Changing a minibinder against a Synechococcus pentapeptide repeat protein

The target is a pentapeptide repeat family protein from unclassified Synechococcus, or possibly one domain of it.

Target sequence: MAKRIVWLLGVGLALAACSGRARGPSLCVNARQVTAEEVLAAKGKNLSGCQLIGVVLANAKLAGADLGEALVQGGVFLQADLSGANLAGAYVENTAFNGAKLRRANLQKARFPDSSLAEADLTGANLQEADLRRANLRGAILKGAKLEGALTDGETICPDGERGPCRW

Starting binder: MKPPYSIEFPKNPFTVKEKLAIVQAVYEAKPGETKTKKDDDGKTYTFKDLKISIDGVEVPVEVTPVN

Structure prediction before any mutation:
Amino acid sequence: MAKRIVWLLGVGLALAACSGRARGPSLCVNARQVTAEEVLAAKGKNLSGCQLIGVVLANAKLAGADLGEALVQGGVFLQADLSGANLAGAYVENTAFNGAKLRRANLQKARFPDSSLAEADLTGANLQEADLRRANLRGAILKGAKLEGALTDGETICPDGERGPCRW
Amino acid sequence: MKPPYSIEFPKNPFTVKEKLAIVQAVYEAKPGETKTKKDDDGKTYTFKDLKISIDGVEVPVEVTPVN
């Protein structure tokens, strides 16, 4: 107990800051569209329900951000830090998370049609009931991830590079 | 933040592979440099004068200097 909690609290200073970053009302009322500049400027990082269309947020520091129920279309999050972020229920289409840090992120029930999580670090992430059909997971790190009920099909690229359905 | 340019894609038609190649070409370009990147399918992406072309055809990607 104590050692694992202390380790998590050591890294969790950043995690606690990430949790605090998700506090406050969403930047988006009625699912308005936001620009990459608005996302980067949102210090509280509560973007739940926002529409992110065509945004490029490569290398962005978005740890702990709340993108729950967000619509993300045509984006690029190459190597972005989304550690501890909430993407629960997000609809993510034609979007790249290549090499992104998604450690312990909440992706429950999120959908990723035509999207790439190639080489993403999903260690400890919650992917329960996520829809990964047509997603690219080549080289993704899923150590400790929760995958119960996740959907994959023959158009999914699994972490080993083979076509789905994926065996976890 | 760190990249010298802001990139905005229109709502589709670019694939993930195309978007990644475009972003890499723009981010790797030195000031004033024409940067070319080729993907695994042999498509050539060129960034020059704030414009992107694919196989010599200019595409509607908005690139602006940061600041």
């Amino acid at each position: 107990m104590a050692k694992r909690i202390v380790w998590l609290l050591g890294v969790g200073l950043a995690l606690a800051a990430c949790s605090g970053r998700a506090r406050g009302p969403s930047l988006c009322v009625n699912a308005r569209q936001v620009t990459a500049e608005e996302v980067l400027a949102a210090k509280g990082k509560n973007l739940s329900g926002c529409q992110l269309i065509g945004v490029v947020l490569a290398n962005a520091k978005l740890a702990g951000a709340d993108l729950g129920e967000a619509l993300v279309q045509g984006g690029v999050f190459l190597q972005a830090d989304l550690s501890g972020a909430n993407l629960a229920g997000a609809y993510v289409e034609n979007t790249a998370f290549n090499g992104a840090k998604l450690r312990r992120a909440n992706l429950q029930k999120a959908r990723f049609p035509d999207s790439s999580l190639a080489e993403a670090d999903l260690t400890g992430a919650n992917l329960q009931e996520a829809d990964l059909r047509r997603a690219n997971l080549r080289g993704a790190i899923l150590k400790g991830a929760k995958l119960e009920g996740a959907l994959t099909d023959g158009e999914t690229i699994c972490p080993d590079g083979e076509r789905g359905p994926c065996r976890w | 933040m760190k990249p010298p340019y802001s990139i905005e894609f229109p709502k589709n038609p670019f694939t993930v592979k195309e978007k990644l190649a475009i972003v890499q070409a723009v981010y790797e370009a030195k000031p004033g440099e024409t940067k070319t990147k080729k993907d695994d399918d042999g498509k050539t992406y060129t960034f020059k004068d704030l414009k992107i072309s694919i196989d010599g055809v200019e595409v509607p990607v908005e690139v602006t200097p940061v600041n």

Every structure and effect described here comes from computer prediction, not from measurement.

1. The first step changes binder Ile7 to Thr and Lys19 to Met. Ile7 rests on target Val56, while Lys19 lies against target Gly74 and Val76 and hydrogen-bonds to Asn94. The variant scores below the starting design and is set aside. It has no reliable pose, perhaps because Met cannot replace the lysine's hydrogen bonds or because Thr offers less nonpolar surface.

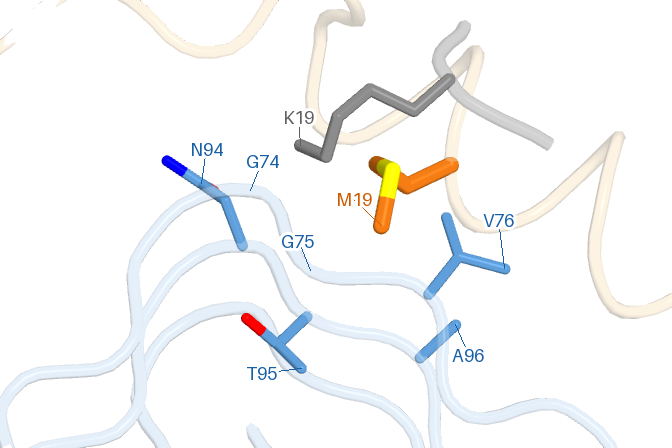
Lys19 to Met, with the old side chain gray, the new one orange, and target residues including Gly74, Val76 and Asn94 blue. Here and below, any dashes link polar atoms that lie close in one sampled model; some don't hold up in repeat predictions, and the text doesn't count them.

2. Binder Ser6 to Glu, Ile7 to Arg and Gln24 to Arg come together. Ser6 has no steady contact, Ile7 meets target Val56, and Gln24 grazes target Leu78. This design scores below the start. Its placement is uncertain, though a charge beside nonpolar Val56 is a plausible cost.

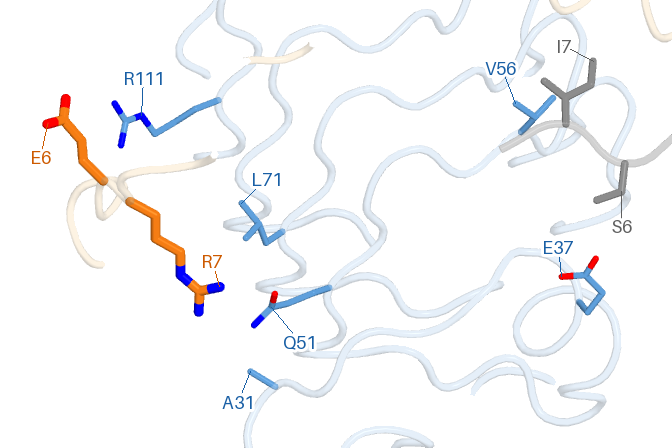
Ile7 to Arg and Ser6 to Glu, with target Glu37, Val56 and Arg111.

3. This step changes binder Phe14 to Ser, Thr15 to His and Gln24 to Trp. The Phe14 backbone hydrogen-bonds to target Asn94, which Thr15 brushes, and Gln24 just reaches target Leu78. The result scores below the start. No dependable pose emerges, so the contacts cannot explain the loss.

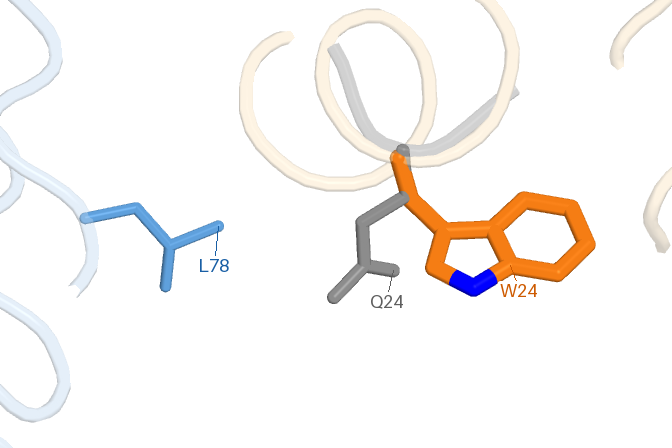
Gln24 to Trp, beside target Leu78.

4. Next come binder Glu8 to Asn, Phe9 to Tyr and Leu20 to Phe. Glu8 grazes target Gly54, and Phe9 bonds to that glycine backbone to backbone while touching target Val56. Leu20 sits against target Leu78, Ala96 and Asn98. Together the changes score far below the start. The binder cannot be placed with confidence; a rigid ring at position 20 may fit poorly, but no change is isolated.

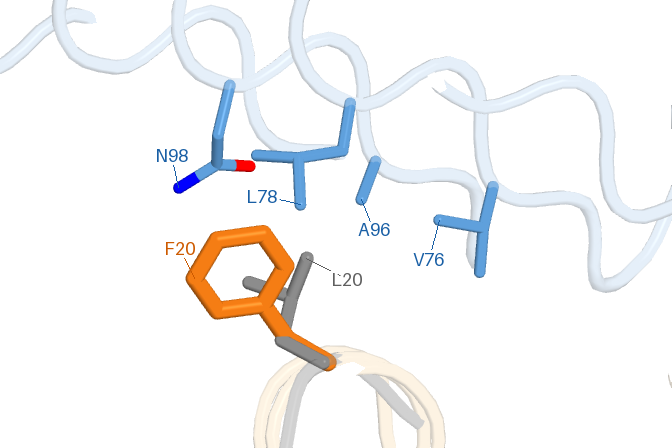
Leu20 to Phe, with target Leu78, Ala96 and Asn98.

5. Binder Val16 to Asn is tried alone. Val16, in the first helix, lies on target Asn94, Thr95 and Ala96, and its backbone hydrogen-bonds to Asn94. The variant scores far below the start. It finds no convincing pose, which suggests that a short polar side chain is a poor substitute for nonpolar packing here.

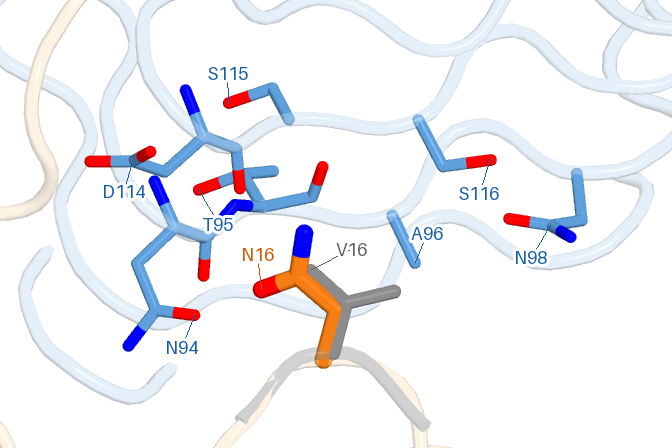
Val16 to Asn, with target Asn94, Thr95 and Ala96.

6. The binder takes Ile7 to Lys, Phe14 to Trp and Val16 to Met. Ile7 touches target Val56, the Phe14 and Val16 backbones bond to target Asn94, and Val16 covers target residues 94 to 96. The combination scores below the start. Without a trustworthy pose, the effects of the three changes cannot be separated.

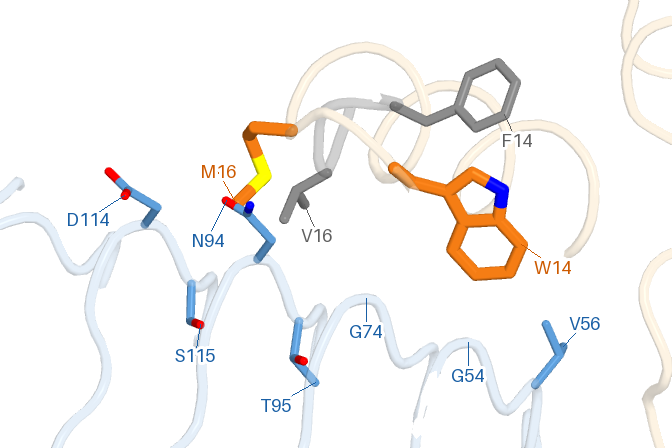
Val16 to Met and Phe14 to Trp, with target Gly74, Asn94 and Thr95.

7. Binder Ile7 to Tyr is paired with Thr15 to Trp. The old residues rest on target Val56 and brush target Asn94, respectively. The pair scores below the start, which remains the best design so far. The pose is unresolved, and two added aromatic side chains may be hard to accommodate.

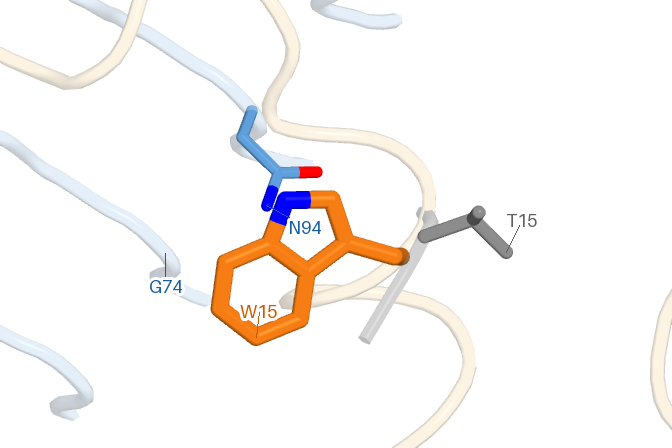
Thr15 to Trp, with target Gly74 and Asn94.

8. This step changes binder Glu8 to Gln, Lys19 to Arg and Asp55 to Asn. Glu8 grazes target Gly54, Lys19 contacts target Gly74 and Val76 and bonds to Asn94, and Asp55 has no steady contact. The variant scores far above the start and becomes the best design so far, with all three changes kept. Gln8 hydrogen-bonds to the target backbone at Ile53 and Gly54, and Arg19 does so at Gly74 and Asn94. Gln can donate hydrogen bonds where Glu cannot, and Arg spreads its donors more widely than Lys. Both probably suit exposed backbone carbonyls, although no single change can be credited.

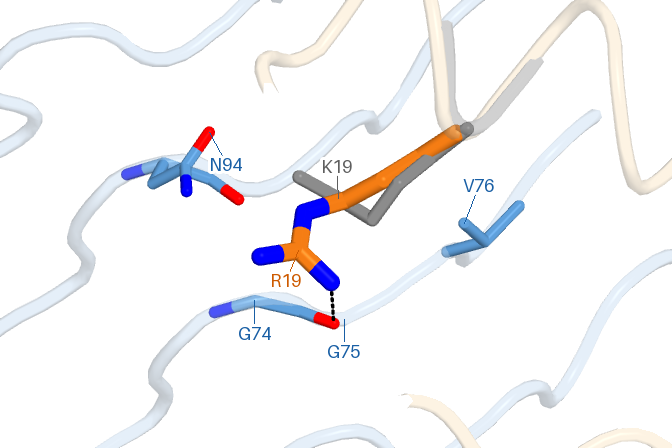
Lys19 to Arg, with target Gly74, Val76 and Asn94.

9. Binder Ile7 to Val and Leu20 to Tyr follow. Ile7 meets target Val56, and Leu20 now lies on target Ala96 and Asn98. These changes score far below the best design so far. There is no reliable pose; as in step 4, a ring at position 20 may be too bulky, but again it is not tested alone.

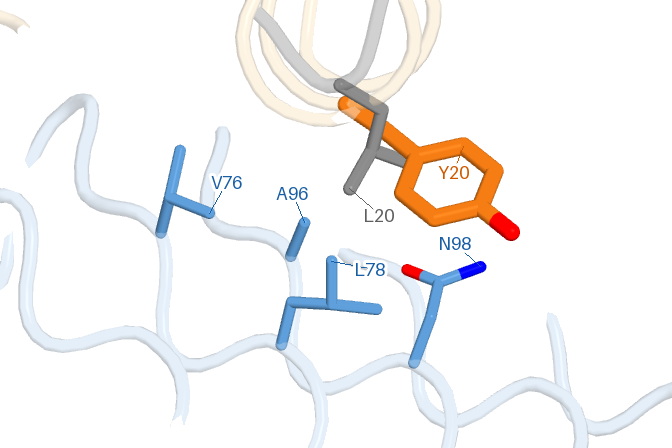
Leu20 to Tyr, with target Leu78, Ala96 and Asn98.

10. The changes are binder Gln8 to Arg and Pro13 to Met. Gln8 bonds to the backbone of target Ile53 and Gly54, while Pro13 makes no lasting contact. This variant scores far below the best design so far. Arg8 only skims target Gln33, Ile53 and Gly54, and Met13 finds no steady partner. Although binder Arg19 gains contact with target Val76, losing the glutamine's hydrogen bonds probably matters more.

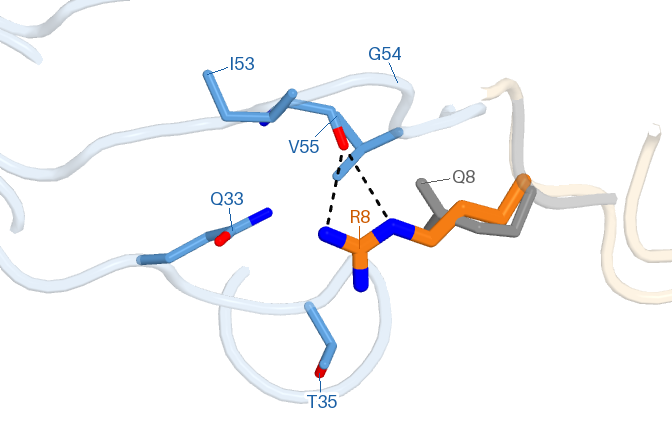
Gln8 to Arg, with target Gln33, Ile53 and Gly54.

11. Binder Phe9 to His comes with Lys11 to Trp. Phe9 lies against target Gly54 and Val56 and shares a backbone bond with Gly54, while Lys11 leans on target Ile53. The design scores far below the best so far. Its pose is uncertain, so the more polar ring at position 9 and the bulk at position 11 both remain possible causes.

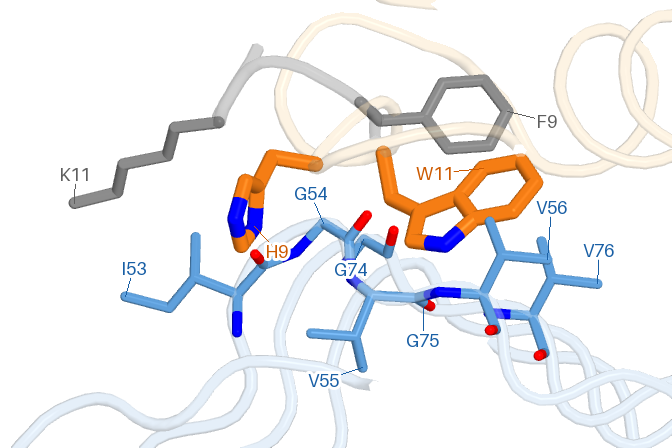
Lys11 to Trp and Phe9 to His, with target Ile53, Gly54 and Val56.

12. Binder Ser53 to Thr alters a strand residue with no steady target contact. It scores about level with the best design so far and is not kept. Thr53 also stays off the target, which likely explains why the extra methyl group matters so little.

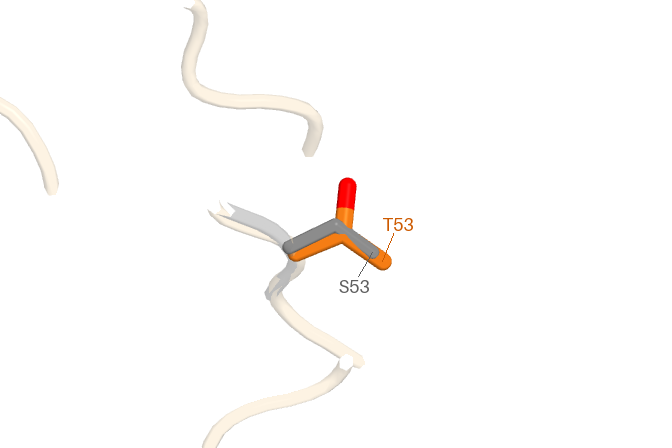
Ser53 to Thr, with no target residue near enough to show.

13. Binder Leu20 to Ile reshapes the side chain lying on target Ala96 and Asn98. The change scores above the best design so far and is carried forward. Ile20 contacts target Leu78 and Ala96, and binder Arg19 gains contact with target Val76. Moving the branch closer to the backbone trades a polar neighbor for a nonpolar one, apparently improving the fit without adding size.

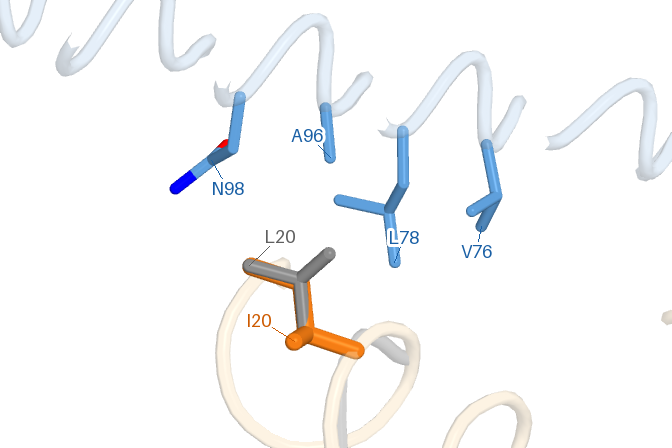
Leu20 to Ile, with target Val76, Leu78, Ala96 and Asn98.

14. This step combines binder Pro13 to Lys and Val16 to Met. Pro13 has no steady contact; Val16 covers target Asn94, Thr95 and Ala96, with a backbone bond to Asn94. The pair scores above the best design so far, and both changes are kept. Met16 covers the same residues and extends to target Ser115 and Ser116, while Lys13 makes no lasting contact. Target Asn94 loses its bonds to the binder backbone at positions 14 and 16 but gains one from Arg19. Methionine's reach is the likely benefit, though it is not isolated. If so, the accompanying changes or the different background may have masked it in step 6.

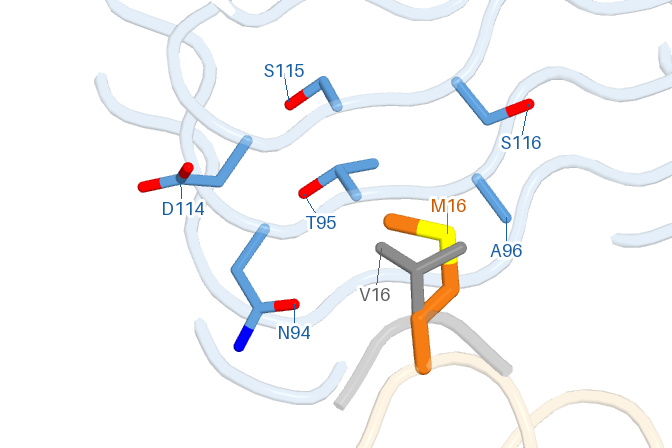
Val16 to Met, with target Asn94, Ala96, Ser115 and Ser116.

15. Binder Met16 to Thr replaces the side chain spanning target Asn94 to Ala96, Ser115 and Ser116. It scores far below the best design so far. Thr16 touches only target Asn94 and Thr95. The backbone bonds from binder positions 14 and 16 return, but Arg19 loses its bonds to target Asn94. As with Asn in step 5, a short polar residue seems unable to fill this site.

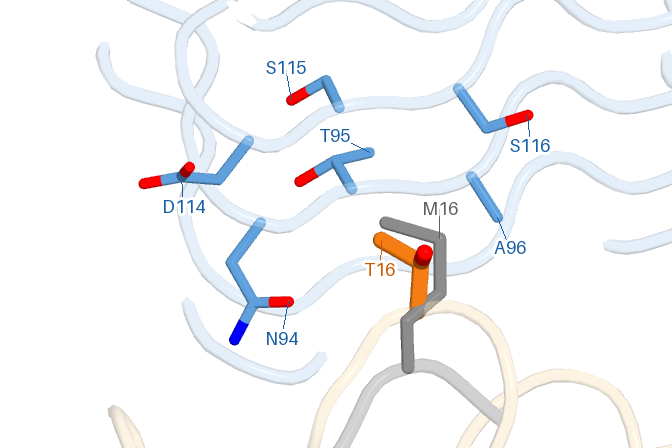
Met16 to Thr, with target Asn94, Thr95, Ser115 and Ser116.

16. The binder takes Ile7 to Val, Phe14 to Leu and Val23 to Trp. Ile7 and Val23 both touch target Val56, Val23 also meets target Val76, and Phe14 now only brushes target Asn94. The result scores far below the best design so far. No dependable pose is found; Trp may crowd the two target valines, though the other changes could contribute.

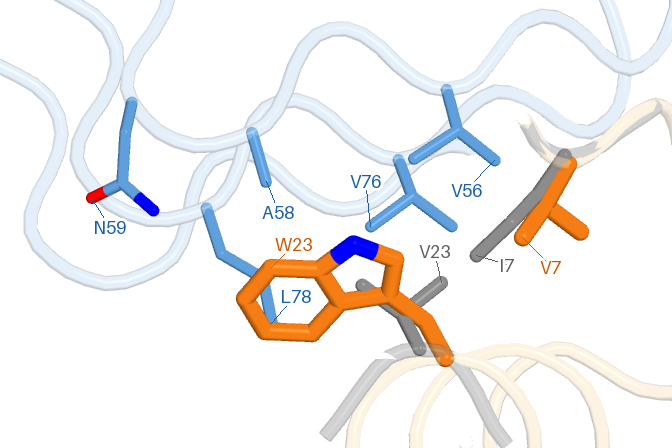
Val23 to Trp and Ile7 to Val, with target Val56, Val76 and Leu78.

17. Binder Met16 to Leu is paired with Tyr27 to Thr. Met16 bridges the target loops carrying Asn94 and Ser115, and Tyr27 rests on target Ala58. The variant scores below the best design so far. Leu16 keeps target Thr95, Ala96 and Ser115 but loses Asn94 and Ser116, and Thr27 merely grazes target Ala58 and Asn59. Binder Val23 gains contact with target Leu78, apparently too little to offset the shorter reach of the new side chains.

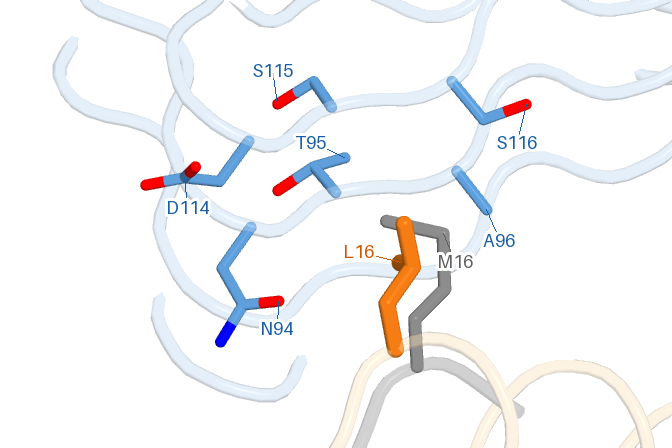
Met16 to Leu, with target Asn94, Thr95, Ala96 and Ser115.

The best design overall comes from step 14 and scores far above the start, with a confidently predicted interface. It carries Glu8 to Gln, Pro13 to Lys, Val16 to Met, Lys19 to Arg, Leu20 to Ile and Asp55 to Asn.

Final binder: MKPPYSIQFPKNKFTMKERIAIVQAVYEAKPGETKTKKDDDGKTYTFKDLKISINGVEVPVEVTPVN

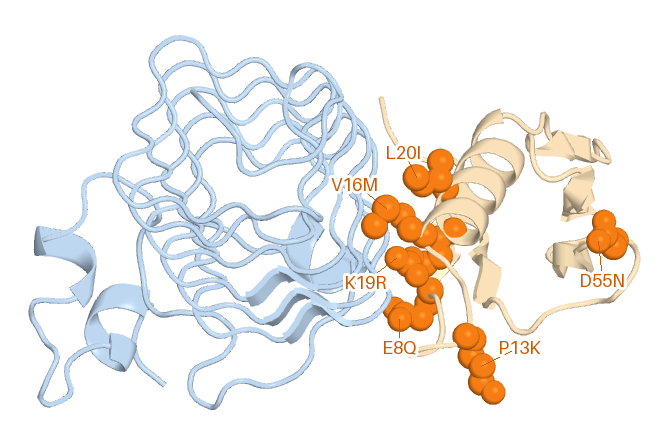
The whole final complex, with the target pale blue, the binder pale orange, and side chains that differ from the start as orange spheres.

Against this target, the predictions favor hydrogen bonds to exposed backbone combined with well-fitted nonpolar packing. Binder Gln8 bonds to target Ile53 and Gly54, the Phe9 backbone pairs with target Gly54, and Arg19 links target Gly74 and Asn94. Along the binder helix, they favor a long, flexible Met16 reaching from target Asn94 to Ser116, a branched Ile20 on target Leu78 and Ala96, and a compact Val23 on target Val56 and Val76. The best design also retains Ile7 and Phe9 on target Val56, Lys11 on target Ile53, and Tyr27 on target Ala58.

The predictions argue most clearly against short polar residues at binder position 16. They also disfavor aromatic rings at positions 20 and 23, Arg at position 8, and replacing Ile7 or Phe9, although that evidence comes only from combined changes.